Side-chain swaps in an antibody Fv against UPF0250 protein MoryE10_24710

The starting design was an antibody Fv modelled against the UPF0250 protein MoryE10_24710 of Methylogaea oryzae, with VH lying on the target's strands and VL reaching across to a helix. Every structure and outcome here is a computer prediction, and binding was never measured.

Target: MSEAAQPLLTFPCDFPIKAMGRDGEGFEATVLELVRRHAPDLRENAVAIRPSRNGRYLSVTVTVRAVSQEQLDAIYRELSSSEAVLMAL

Starting design: VH: EVQLVQSGAEVKKPGSSVKVSCKASGGQSELENANWVRQAPGQGLEWMGGIFMIFEVPNYAQKFQGRVTITADESTSTAYMELSSLRSEDTAVYFCARFNFNENYGPDIWGQGTMVTVSS VL: QSVLTQPPSASGTPGLRVTISCSGSSSFPGFRGTNWYQHLPGTAPKLLIHSNDRSQSGVPDRFSGSKSGTSASLAISGLQSEDEADYYCAALHYAENTIVFGGGTKLTVL

Numbering runs sequentially along each chain, and residues without a VH or VL label are the target's. In CDR-H2, VH F52 rested on M87 and L89, VH I54 on Y57, and VH F55 on M20, P51, S52, L58 and S59, while VH E56 formed a salt bridge with R53. VH F101 also met M87. VL F31 lay against F15, L72 and Y76, and VL R32 against Y76, with a hydrogen bond to the A88 backbone. VL Y94 touched F15 and VL N97 touched L89.

VH V57D, in CDR-H2, scored above the starting design and became the running best. Valine had only grazed R50, whereas aspartate formed salt bridges with both K18 and R50. The pose shifted, the VH F55 backbone gained a hydrogen bond to R50, and VL R32 lost its bond to A88. Placing an acid between these basic strand residues probably explains the gain.

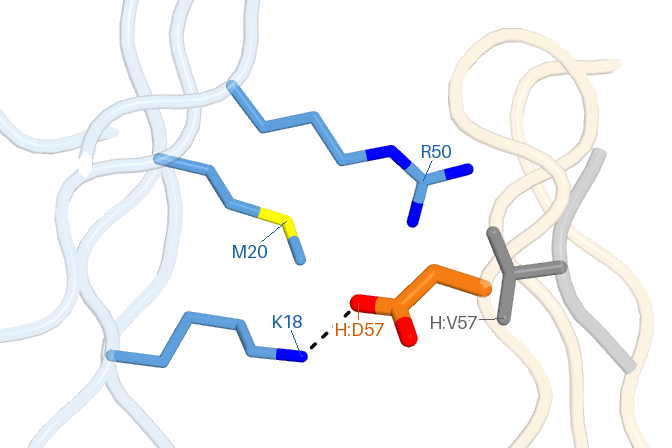
VH V57D beside K18, M20 and R50, with the old side chain gray, the new one orange and target residues blue. Each close-up shows one of several predicted models, with close polar atoms joined by dashes; some don't hold up in repeat predictions, and the text doesn't count them.

VH F55L + VH F101Y + VL L92Y scored level with the running best and was set aside. Leucine kept M20 and the backbone bond to R50, but gave up the phenyl ring's broad contact with R50 to S52 and Y57 to S59. VH Y101 met L89 instead of L86, and VL Y92 brushed L89. The swaps may each have been neutral, or may have offset one another.

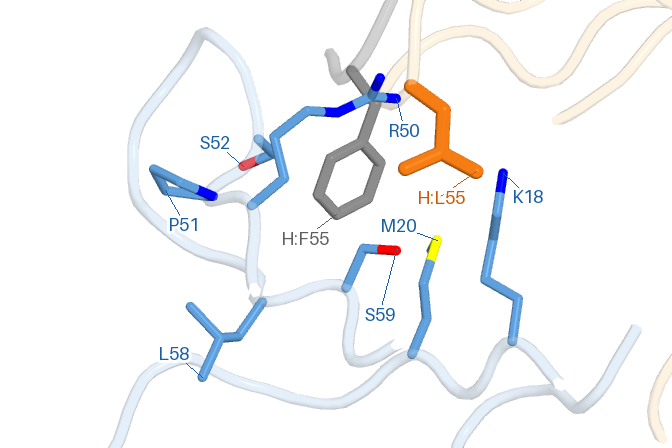
VH F55L with K18, M20, R50, P51, S52, L58 and S59.

VH E32Q made no real difference to the score and was not kept. Neither the acid nor the amide at this CDR-H1 position engaged the target steadily. Nearby VH E30 and VH L31 picked up contacts with Y57, to no evident benefit.

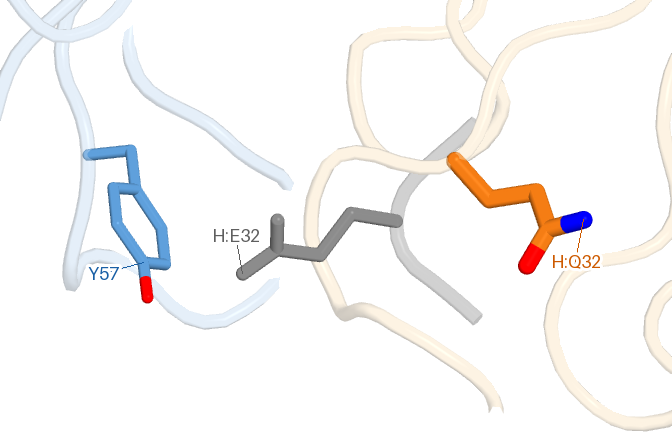
VH E32Q shown with Y57.

VL A95P, in CDR-L3, also tied with the running best, so alanine stayed. Alanine had leaned on L9, and proline met P16 in a shifted pose. VL R32 regained its bond to the A88 backbone while VL Y94 lost one to D73, perhaps an even trade.

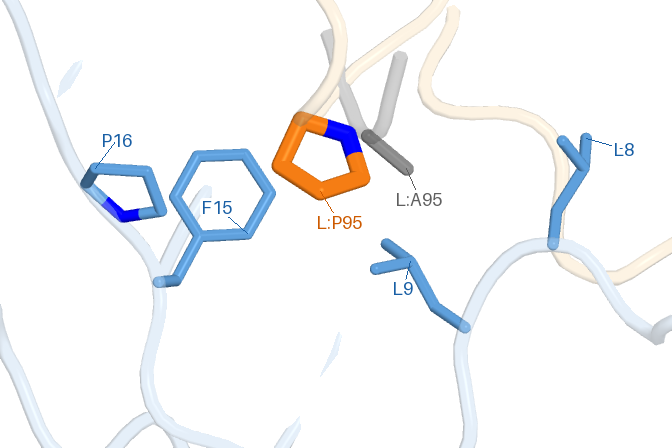
VL A95P with L8, L9, F15 and P16, the old binder overlaid on the new pose.

VH Y105R scored about the same and was dropped. This CDR-H3 tyrosine had covered M87 and hydrogen-bonded to the A88 backbone, whereas arginine found no lasting partner. The pose moved and VL N97 came off L89. The contacts do not explain why these losses cost so little.

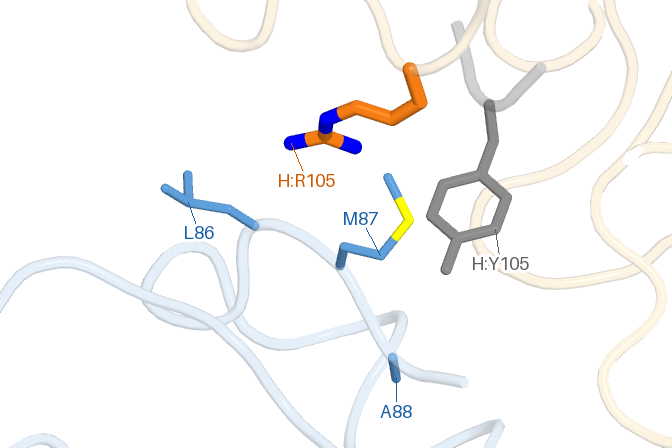
VH Y105R with L86, M87 and A88.

With VH F99M the score again held steady, and the running best stood. The CDR-H3 ring had pressed on M87, which the flexible methionine only skimmed as the pose shifted. Close aromatic contact here appeared dispensable.

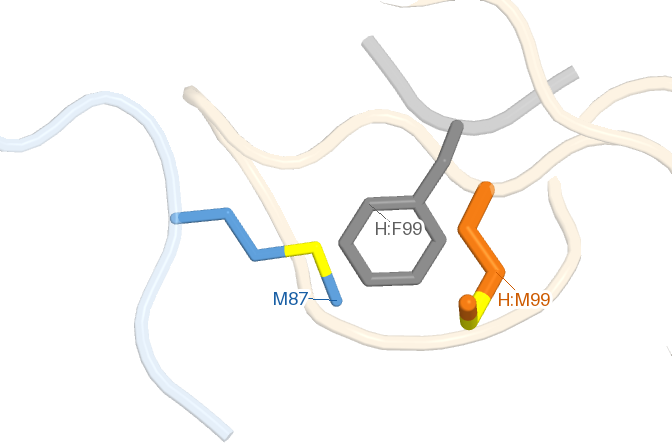
VH F99M beside M87.

VH E32I scored neither above nor below the running best and was discarded. Isoleucine made no steady target contact, just like glutamate and glutamine, which probably explains why this position was indifferent to charge and polarity.

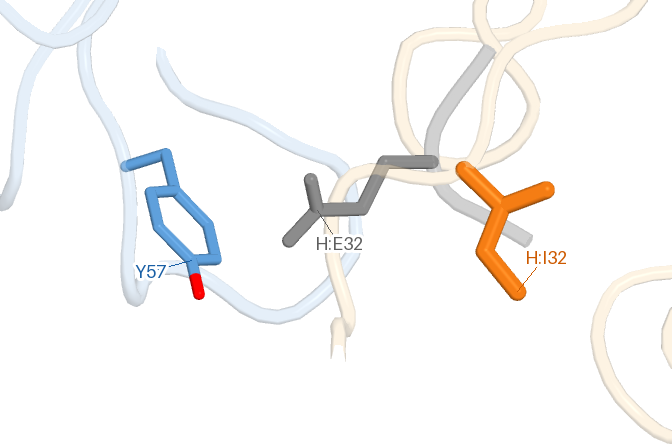
VH E32I shown with Y57.

VH F101H matched the running best without replacing it. Phenylalanine in this CDR-H3 position had rested on L86, and the smaller, more polar histidine only grazed M87. The pose shifted and VL R32 recovered its bond to A88, possibly making up for the lost packing.

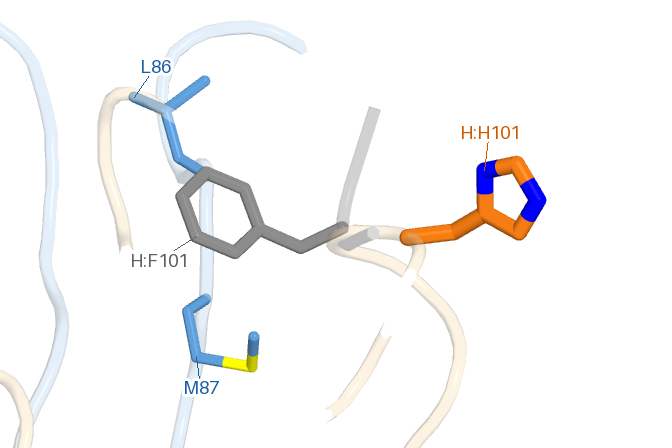
VH F101H with L86 and M87.

VH E56D scored above the running best and was carried forward. Glutamate had lain against R53 and formed a salt bridge with it, while the shorter aspartate only lightly touched R50 and R53. Far from the swap, VL S27 gained a hydrogen bond to Q69. The local contacts do not account for the gain, but the salt bridge was evidently not required.

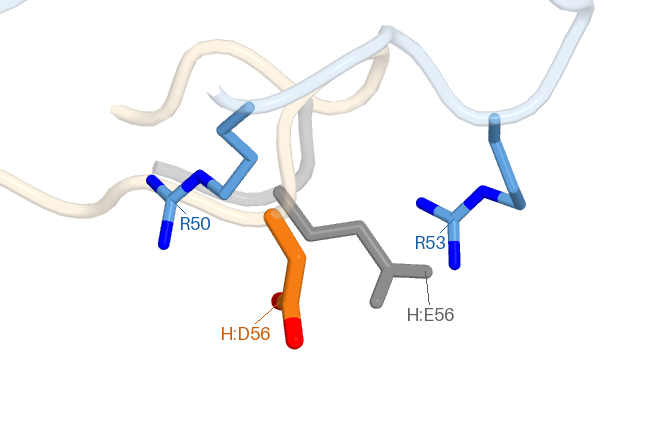
VH E56D with R50 and R53.

VL R32F + VL N97K scored higher still and became the running best. In CDR-L1, arginine had been hydrogen-bonding to the backbone of S80, S82 and V85, and phenylalanine instead settled on Y76, A88 and L89. In CDR-L3, asparagine had simply rested on L89. Lysine lay along F15 and L89 and hydrogen-bonded to Y76 and the backbone of P16 and L89.

The pose shifted, adding a salt bridge from VH E30 to R22, and contacts from VH L31 to M20 and VH Y105 to M87, while VL S27 let go of Q69. A ring suits this nonpolar patch, and lysine offers a greasy stem with a hydrogen-bonding tip, but neither swap can be credited alone.

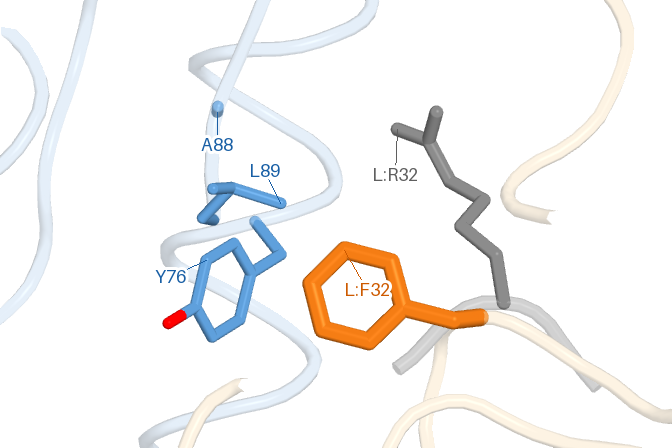
VL R32F with Y76, A88 and L89, the old binder overlaid on the new pose.

VL F31M + VL F32I + VL Y94F scored far below the running best and was rejected. VL F31 had spanned D73, Y76, R77 and S80 on the helix, whereas methionine just brushed D73. Isoleucine lost the hold that VL F32 had on Y76, A88 and L89. VL F94 kept F15, L72 and Y76, but left L9 and, lacking a hydroxyl, could not bond to Q69 or D73. Thinning so much helix contact at once probably caused the fall, though each swap's share is unknown.

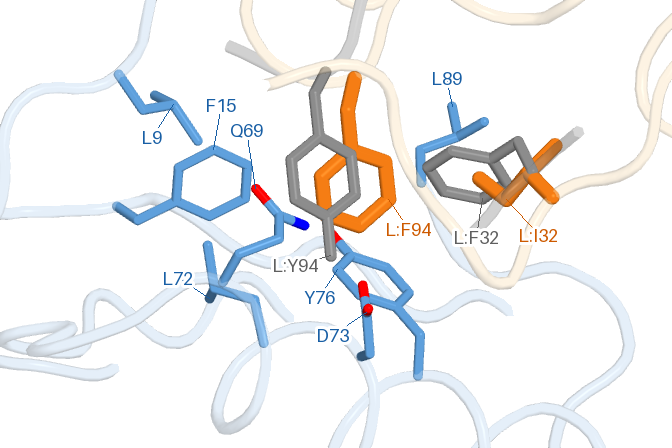
VL Y94F and VL F32I with L9, F15, Q69, L72, D73, Y76 and L89.

VH F101L left the score essentially unchanged and was not adopted. Leucine sat on M87 as phenylalanine now did. Together with the histidine mutant, this suggested that the position had no particular need for a phenyl ring.

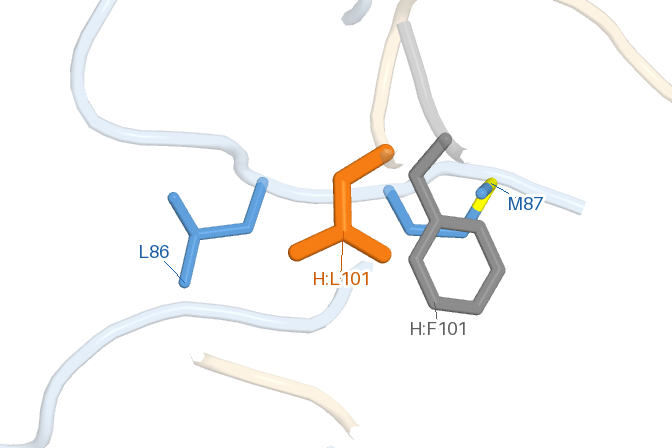
VH F101L with L86 and M87.

VH Y105W scored on a par with the running best, and tyrosine was retained. The bulkier indole only skimmed M87, giving up L89 and the bond to the A88 backbone. VH F101 reached M20 as VH L31 left it, and VH N102 met L86. As with arginine, losing the tyrosine's contacts seemed to matter little.

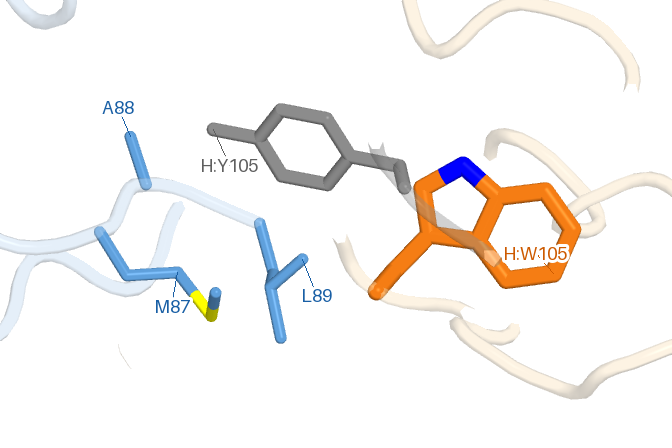
VH Y105W with M87, A88 and L89.

VL K97R scored below the running best, so lysine stayed. Arginine kept the packing on F15 and L89 and the bonds to the P16 and L89 backbone, but missed the bond to Y76. Neighbouring VL Y94 also lost L9, L72 and its bond to Q69. The charge was unchanged, so the broader guanidinium group probably fitted this spot less well than lysine's compact amine.

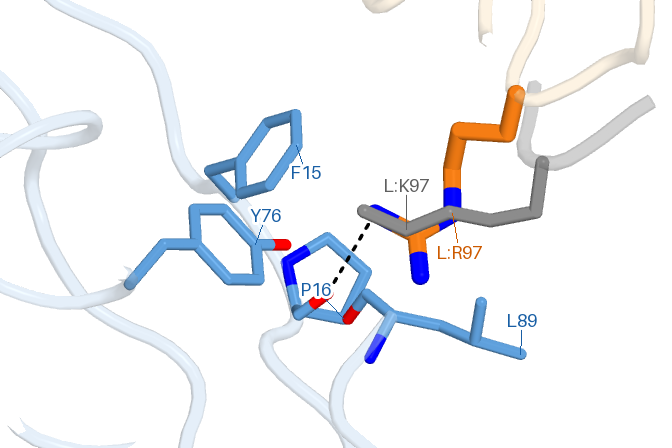
VL K97R with F15, P16, Y76 and L89.

VL L92Y, this time alone, scored above the running best and was kept. The CDR-L3 leucine had hardly reached L89, and the longer aromatic side chain packed against it, a plausible source of the gain. VH E74 added a salt bridge to R53, although VL F32 left L89, VL Y94 left L9 and VH L31 left M20. The earlier tie involving this swap came with other swaps and a different background, in which the tyrosine only brushed L89.

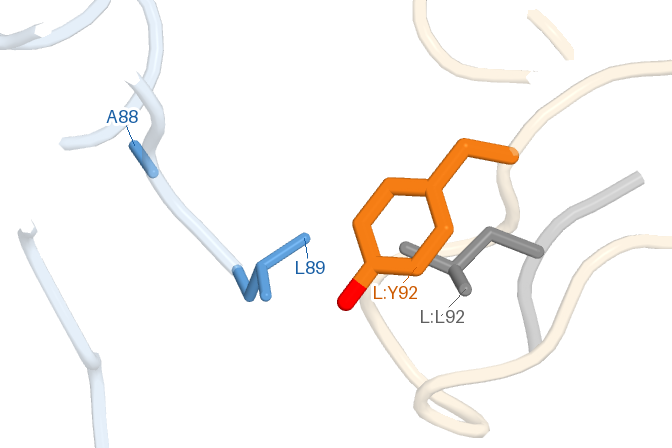
VL L92Y with A88 and L89.

VL G30E + VL F31I + VL A95L scored above the running best and took its place. Position 30 in VL made no steady contact as either glycine or glutamate. VL I31 kept the ring's contacts with Y76 and R77 but not D73. VL L95 gave up alanine's contact with L8 and covered L9, F15 and Q69. The VL S27 backbone bonded to Q69 as VL Y94 released it. Leucine's wider nonpolar reach is an appealing explanation, but no mutant isolated it.

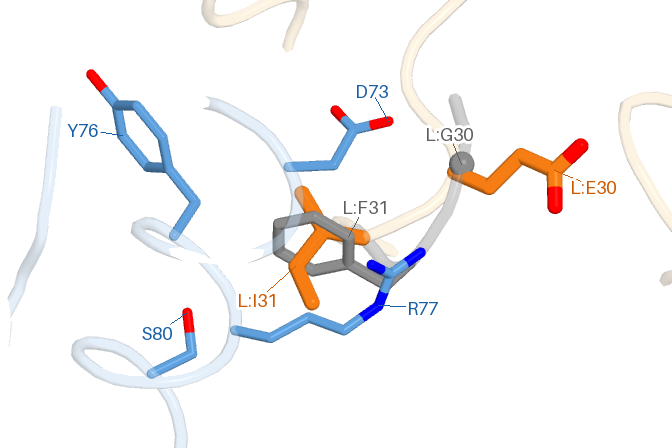
VL F31I and VL G30E with D73, Y76, R77 and S80.

That mutant was the best overall, scoring far above the start with a confidently predicted interface. It carried VH E56D + V57D and VL G30E + F31I + R32F + L92Y + A95L + N97K.

Final design: VH: EVQLVQSGAEVKKPGSSVKVSCKASGGQSELENANWVRQAPGQGLEWMGGIFMIFDDPNYAQKFQGRVTITADESTSTAYMELSSLRSEDTAVYFCARFNFNENYGPDIWGQGTMVTVSS VL: QSVLTQPPSASGTPGLRVTISCSGSSSFPEIFGTNWYQHLPGTAPKLLIHSNDRSQSGVPDRFSGSKSGTSASLAISGLQSEDEADYYCAAYHYLEKTIVFGGGTKLTVL

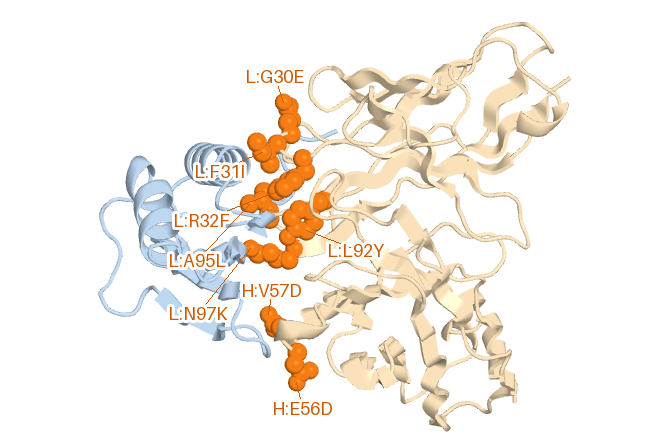
The whole final complex, with the target pale blue, the binder pale orange and side chains that differ from the start as orange spheres.

Against this target, the predictions favor aspartate at VH 57 to pair with K18 and R50, and aspartate over glutamate at VH 56. Beside them, VH F52, I54 and F55 supplied nonpolar cover around M20, Y57 and M87, and VH E30 paired with R22 and R56, though none was tested alone. VH 32, 99, 101 and 105 tolerated the swaps tried and offered no gain.

On the VL side, the predictions favor tyrosine at 92 against L89 and lysine at 97, reaching Y76 and the P16 and L89 backbone. The best design also had nonpolar side chains at VL 31 and 32 on Y76, leucine at VL 95 over L9 and F15, and VL Y94 lying on F15, L72 and Y76 while bonding to D73. They argue against arginine at VL 97, and against stripping helix contacts from VL 31, 32 and 94 together.